The starting design is a 91-residue minibinder that lays two helices against a putative Fis-like DNA-binding protein from Alphaproteobacteria.

Target sequence: MRQENNNLSKLITTCLQEYFKSLKGQAPAANLYENIIQTVEQPLISEILKLTDNNQRKAAEILGMNRNTLRKKMIALGLSSGHNTDKIHVLKKAS

Starting design: SSNLSEEELEKLLMALLKFLFKDAINKFAKEREEAAKKGEPEYSEENIERAEKLMEKLYEKVKGYDPEIAEKLGKELRRLFEEFKKRIESQ

Predicted structure:
Amino acid sequence: MRQENNNLSKLITTCLQEYFKSLKGQAPAANLYENIIQTVEQPLISEILKLTDNNQRKAAEILGMNRNTLRKKMIALGLSSGHNTDKIHVLKKAS
Amino acid sequence: SSNLSEEELEKLLMALLKFLFKDAINKFAKEREEAAKKGEPEYSEENIERAEKLMEKLYEKVKGYDPEIAEKLGKELRRLFEEFKKRIESQ
């Protein structure tokens, strides 16, 4: 596991280097860290929620974060209950 | 399930590299728009060439890591590249 992560880390490094080279000295997007993290977090959290049948407690345990942190990330990523259209907010009552 | 971590890693790598490529081609398009606003000549072939080179470099790096993942990534990046080409050429 750690050996595969080291090889993946080297791959990510070289891909980032090619991305930076393609910019020819221009700064990458502001908030690059947050954008990359959210981009990776969305599929990770979504797949763990599927694995746990939307059990947030179990998902948080697998992800290694507390439930409150996971809930905040799910809201920010639009991952509650499998749809994220505008958080058809509480007025929906359909459930 | 037992293969989740390997499949999960593939999905994360794909999402990351697609994000980097999308961000780069958006910046290439923005450079063209800014040059046009200044009345400077802008060349869509140069932007297309930069995007193609980045796509090929990302493919090469991933191929050295795992050729099967590289084939999947290559298909996704080529799809994004062709969409980018259509938009920039049809302006």

Along binder helix 1, Leu12, Leu13, Leu16, Leu17, Phe19 and Leu20 cover a largely hydrophobic target surface that includes Ile12, Cys15, Leu16, Ile36 and Val40. Binder Lys11 forms a salt bridge with target Glu47, and binder Asp23 hydrogen-bonds to target Tyr19. Helix 2 runs alongside, following the target from Lys24 back to Asn7.

All structures and effects on binding here come from a computer model, not from measurement.

## Design 1: Glu56→Asp

The swap shortens an acidic side chain on binder helix 2 that has no lasting contact with the target. Predicted affinity is essentially unchanged. Asp56 also stays off the interface, and a lost contact between binder Val62 and target Leu11 carries no evident cost. The starting design is kept.

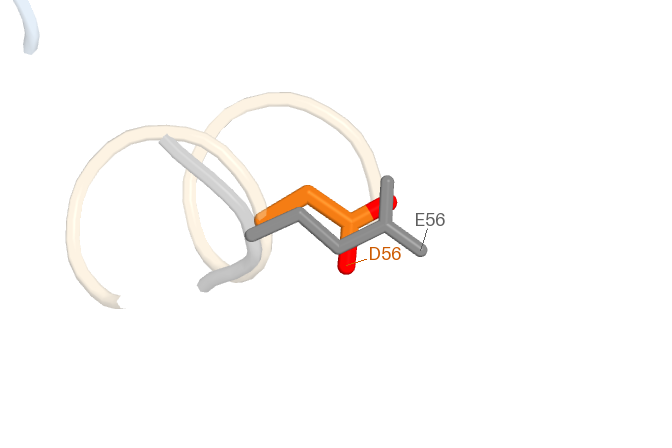
Glu56→Asp, with the old side chain gray and the new one orange; target residues, blue in close-ups, are too distant to appear here. The close-ups each come from a single predicted structure, whose polar contacts are dashed; some don't hold up in repeat predictions, and the text doesn't count them.

## Design 2: Leu54→Lys and Lys61→Arg

On helix 2, binder Leu54 rests against target Glu18 and Ser22, and binder Lys61 against target Thr14 and Glu18. With both swapped, the design ranks far lower and is dropped. The model cannot place the binder reliably, so there are no new contacts to read. Putting a charge where leucine packed may be costly, but either swap could be responsible.

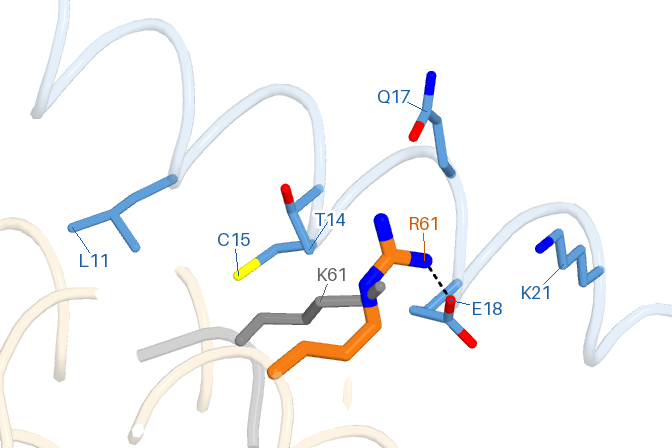
Lys61→Arg, with target Leu11, Thr14, Cys15, Gln17, Glu18 and Lys21.

## Design 3: Lys27→Val and Glu56→Asp

Binder Lys27, on helix 1, lies against target Leu23 and Pro28, while binder Glu56 is away from the interface. This pair comes out ahead in the prediction, and both swaps are carried forward in the best design so far.

Val27 keeps the old contacts and adds target Gln26. Binder Phe19 now reaches target Leu32, and binder Asp23 gains a hydrogen bond to the backbone of target Ala29. Since Glu56→Asp alone made little difference, valine is the likely cause: a compact, uncharged side chain may let this target loop settle closer.

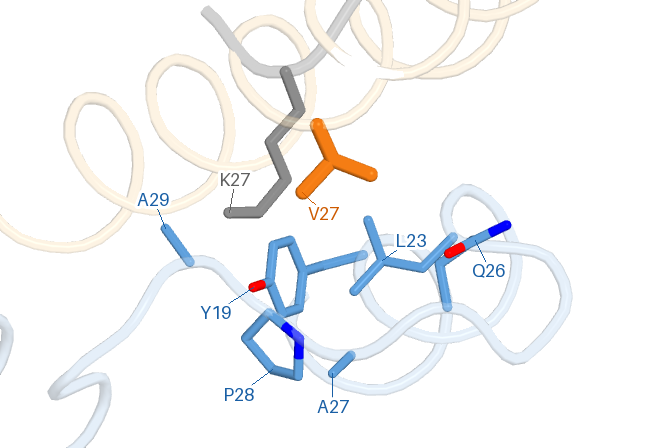
Lys27→Val, with target Tyr19, Leu23 and Gln26 through Ala29.

## Design 4: Tyr65→Phe

Binder Tyr65, on helix 2, touches target Asn7, Leu8 and Leu11, and the swap removes its hydroxyl. The design ranks level with the best design so far and is not adopted. Phe65 meets the same residues, suggesting that the ring does the packing.

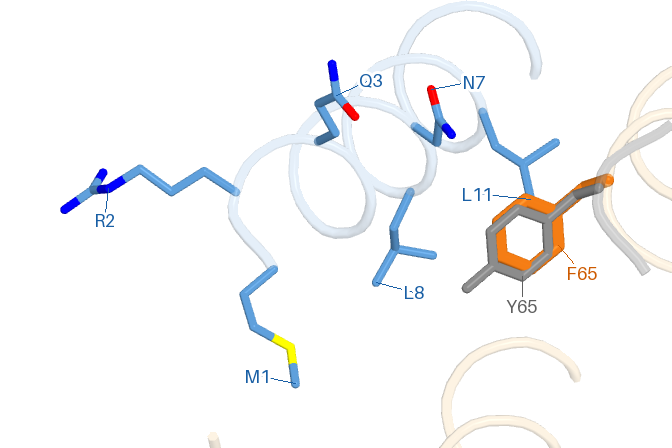
Tyr65→Phe, with target residues including Asn7, Leu8 and Leu11.

## Design 5: Leu4→Tyr and Glu10→Lys

Both positions lie early in binder helix 1. In the best design so far, Leu4 touches target Leu44, and Glu10 has no regular partner on the target. The prediction hardly moves, and neither swap is kept. Tyr4 lies against target Leu51 instead, perhaps trading one hydrophobic contact for a comparable one, while Lys10 stays unengaged.

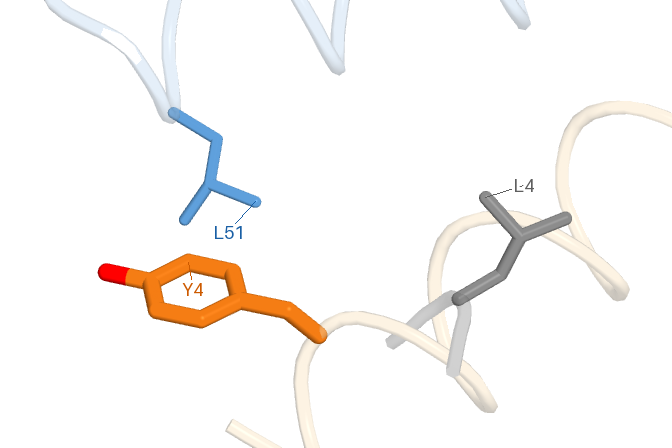
Leu4→Tyr beside target Leu51, with the old binder overlaid on the new pose.

## Design 6: Glu6→Asp

Binder Glu6, on helix 1, makes no persistent contact with the target. Shortening it leaves predicted affinity about where it was, so glutamate stays. Asp6 finds no partner either, which probably explains the indifference.

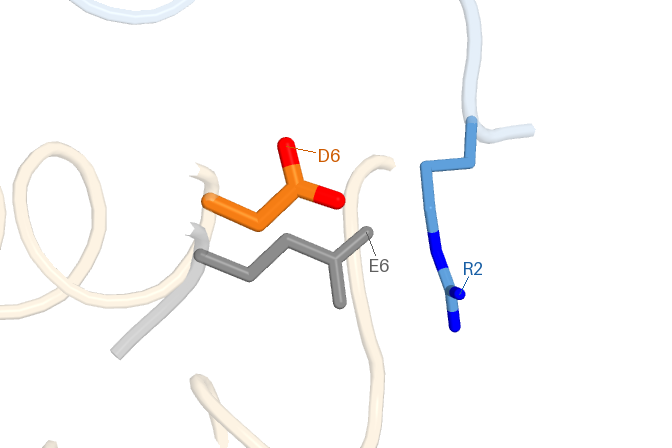
Glu6→Asp, with target Arg2.

## Design 7: Phe19→Leu

Midway along helix 1, binder Phe19 spans target Leu32, Asn35, Ile36 and Thr39. With leucine there, predicted affinity decreases, and phenylalanine is retained. Leu19 loses target Leu32 while holding the other contacts. Hydrophobic character alone seems insufficient here without the ring's reach and breadth.

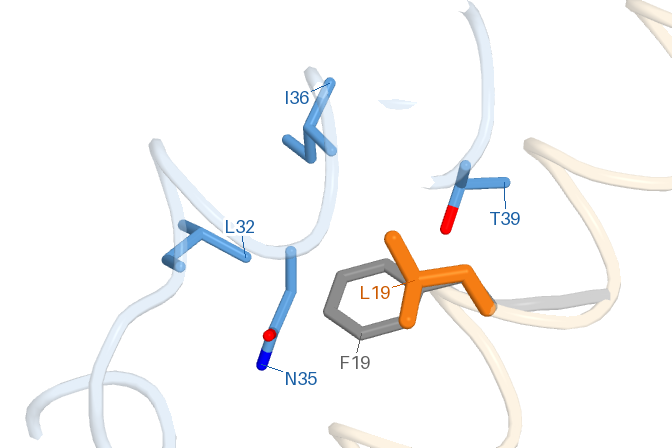
Phe19→Leu, with target Leu32, Asn35, Ile36 and Thr39.

## Design 8: Glu46→Thr

Binder Glu46, on helix 2, forms a salt bridge with target Lys24. The threonine version is about equal by the score and is set aside. Thr46 loses the bridge and gains nothing in its place. The ion pair apparently adds little, as is common where water competes for the charges.

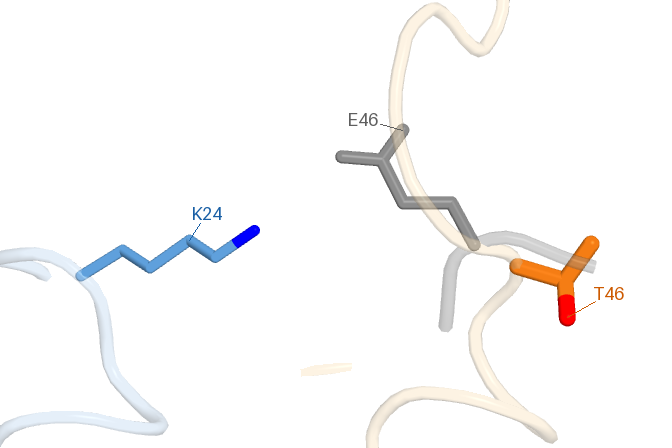
Glu46→Thr, with target Lys24.

## Design 9: Asp23→Val

Binder Asp23, on helix 1, nestles against target Tyr19 and Ala29, hydrogen-bonding to the tyrosine and to the alanine's backbone. The swap comes out far behind in the prediction and is discarded. No dependable bound arrangement emerges. Valine's side chain cannot form either hydrogen bond, a plausible reason for so large a loss.

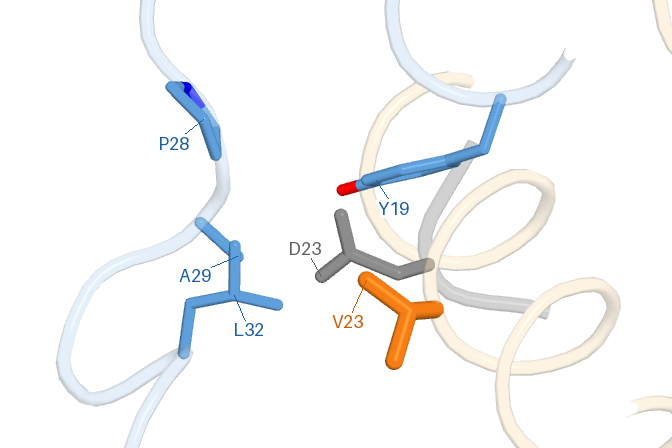
Asp23→Val, with target Tyr19, Pro28, Ala29 and Leu32.

## Design 10: Val27→Ala and Arg50→Glu

Binder Val27 contacts target Leu23, Gln26 and Pro28. Binder Arg50, on helix 2, hydrogen-bonds to the backbone of target Ser22 and lies against target Lys24 despite their shared positive charge. The design is inferior by the score, and both swaps are dropped.

Glu50 forms a salt bridge with target Lys24, but binder Glu46 loses its own, and the bond to target Ser22 is gone. Ala27 only grazes target Leu23, and binder Asp23 lets go of target Ala29. A looser hold on the loop probably outweighs the better charge match, though the two swaps cannot be judged separately.

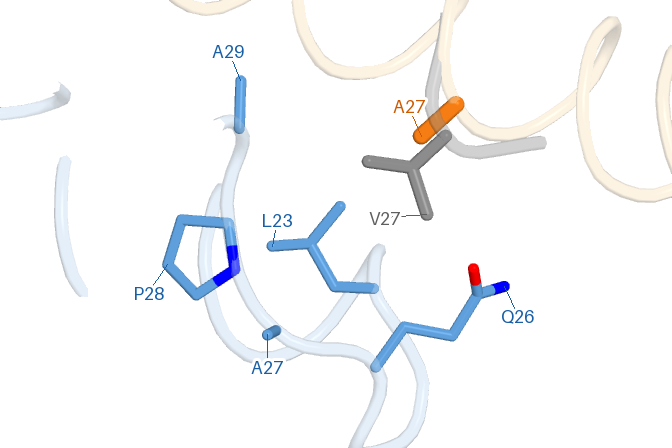
Val27→Ala, with target Leu23 and Gln26 through Ala29.

## Design 11: Leu9→Lys and Ala15→Ile

In helix 1 of the best design so far, Leu9 has no stable target contact, and Ala15 just brushes target Thr39 and Pro43. The double swap ranks lower and is not kept. The binder's placement is uncertain, so contacts cannot explain the result. Isoleucine might crowd the target, or lysine might sit poorly beside the hydrophobic face.

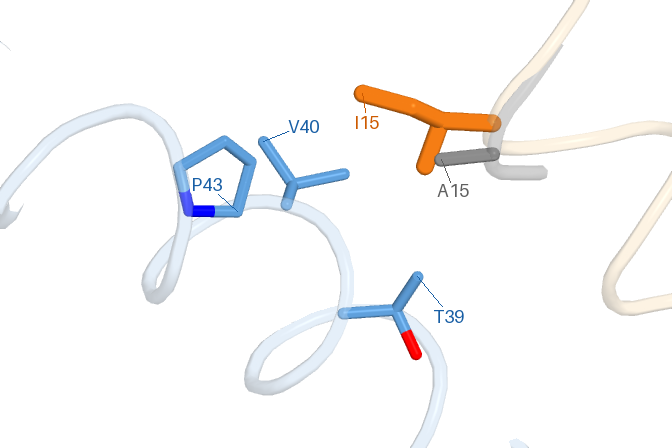
Ala15→Ile, with target Thr39, Val40 and Pro43.

## Design 12: Ser2→Lys

Ser2, in the binder's N-terminal loop, makes only glancing contact with target Ile62. Predicted affinity holds steady with lysine, and serine stays. Lys2 settles on no target residue, so this end of the chain seems to contribute little.

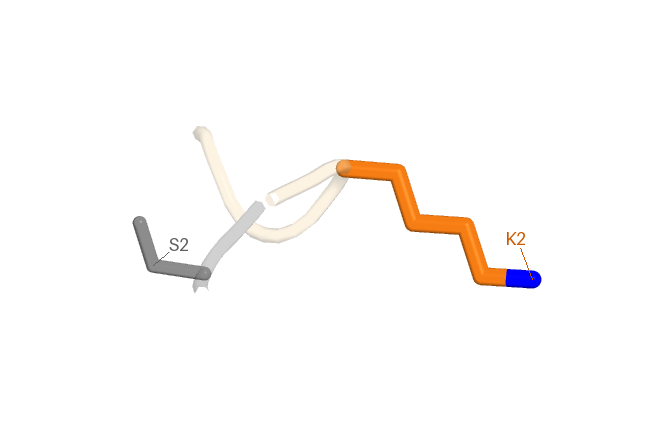
Ser2→Lys, with the old binder overlaid on the new pose and no target residue near enough to draw.

## Design 13: Ala24→Gly and Arg50→Phe

Binder Ala24, on helix 1, sits against target Tyr19, while binder Arg50 engages target Lys24 and the backbone of Ser22. Predicted affinity decreases sharply, and the best design so far stands. The model gives no trustworthy view of the complex. Glycine may weaken the helix and its packing, and phenylalanine cannot supply arginine's hydrogen bond, but their shares in the loss are unknown.

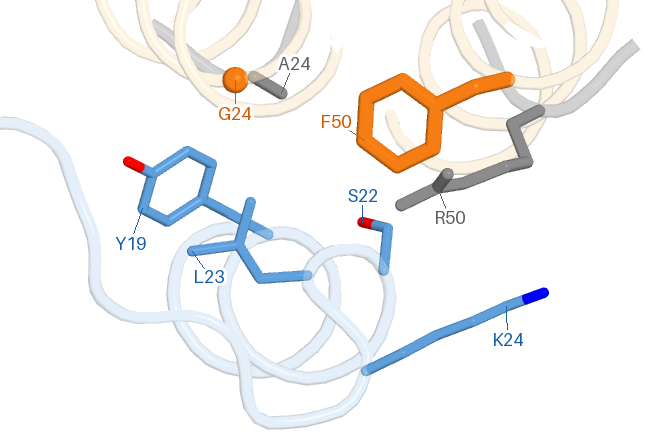
Arg50→Phe and Ala24→Gly, with target Tyr19, Ser22, Leu23 and Lys24.

## Design 14: Leu16→Ile

Binder Leu16 meets target Ile12 and Ile36 in the middle of the hydrophobic face. Its isomer comes out roughly even in the prediction, and leucine is retained. Ile16 contacts target Val40 instead, so the surface appears broad enough to offer alternative packing.

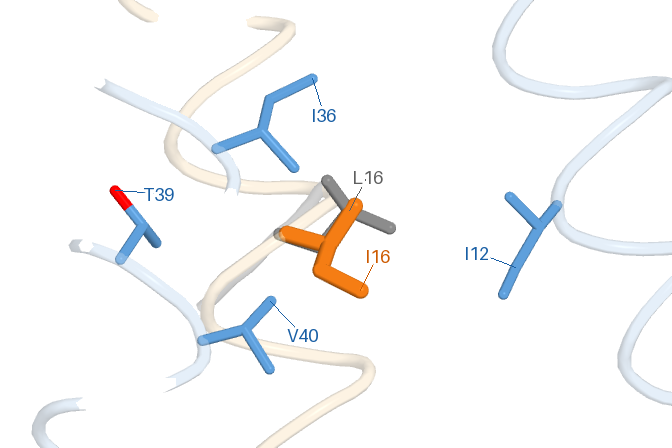
Leu16→Ile, with target Ile12, Ile36, Thr39 and Val40.

## Design 15: Asp23→Asn

The carboxylate of binder Asp23, which bonds to target Tyr19 and the Ala29 backbone, becomes a neutral amide of similar size. This design ranks lower, so aspartate stays. Asn23 keeps the hydrogen bond to Tyr19 but loses Ala29, and binder Val27 slips off target Pro28. Together with the valine result, this suggests that the site favors a carboxylate, whose two oxygens can accept hydrogen bonds from tyrosine and backbone at once.

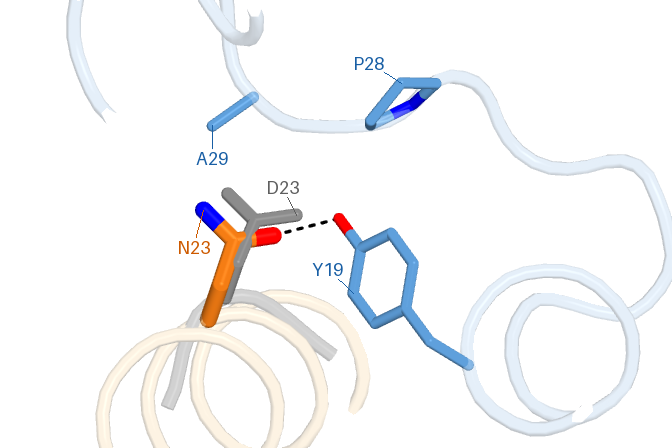
Asp23→Asn, with target Tyr19, Pro28 and Ala29.

## Design 16: Glu8→Ile

Binder Glu8, early in helix 1, lies against target Glu47, placing two negative charges close together. With isoleucine, predicted affinity increases greatly, and this becomes the best design so far. Ile8 still touches Glu47, and binder Leu4 regains its contact with target Leu51. Relief of charge repulsion is a likely reason, possibly helped by added nonpolar surface near the target's leucines.

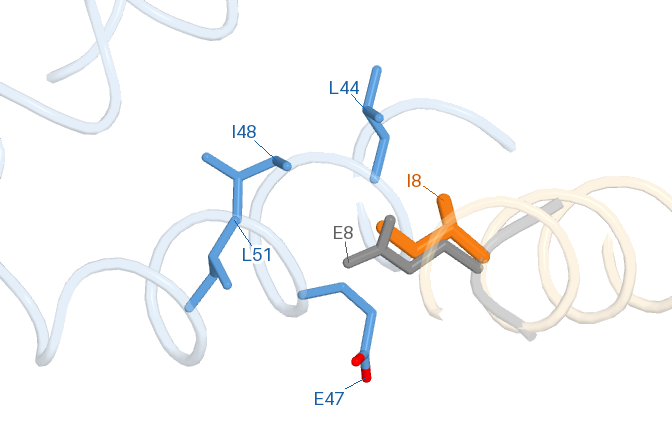
Glu8→Ile, with target Leu44, Glu47, Ile48 and Leu51.

## The final design

Design 16 is the overall best and ranks far higher than the start. It carries Glu8→Ile, Lys27→Val and the apparently neutral Glu56→Asp.

Final sequence: SSNLSEEILEKLLMALLKFLFKDAINVFAKEREEAAKKGEPEYSEENIERAEKLMDKLYEKVKGYDPEIAEKLGKELRRLFEEFKKRIESQ

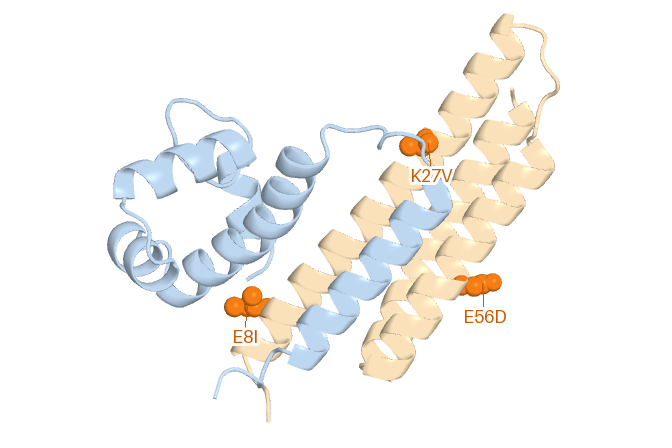
The whole final complex, with the target pale blue, the binder pale orange and the side chains changed from the start shown as orange spheres.

## What this target wants

The predictions favor a hydrophobic stripe on binder helix 1, formed by leucines at 12, 13, 16, 17 and 20 and a large ring at 19, with isoleucine tolerated at 16. Helix 2 flanks it with Leu54, Leu58, Val62 and either tyrosine or phenylalanine at 65.

Beside target Glu47, they favor an uncharged, hydrophobic residue at binder position 8, with Lys11 supplying the opposite charge. At the other end, near target Tyr19 and the following loop, they favor aspartate at binder position 23 and valine at 27.

The changes to avoid, by the same predictions, are an acid at binder position 8, a smaller side chain at 19 and loss of the carboxylate at 23. Binder Leu9, Ala15, Ala24, Arg50, Leu54 and Lys61 are prudent to keep, although they were changed only in paired swaps. The swaps at peripheral positions 2, 4, 6, 10, 46 and 56 make little predicted difference.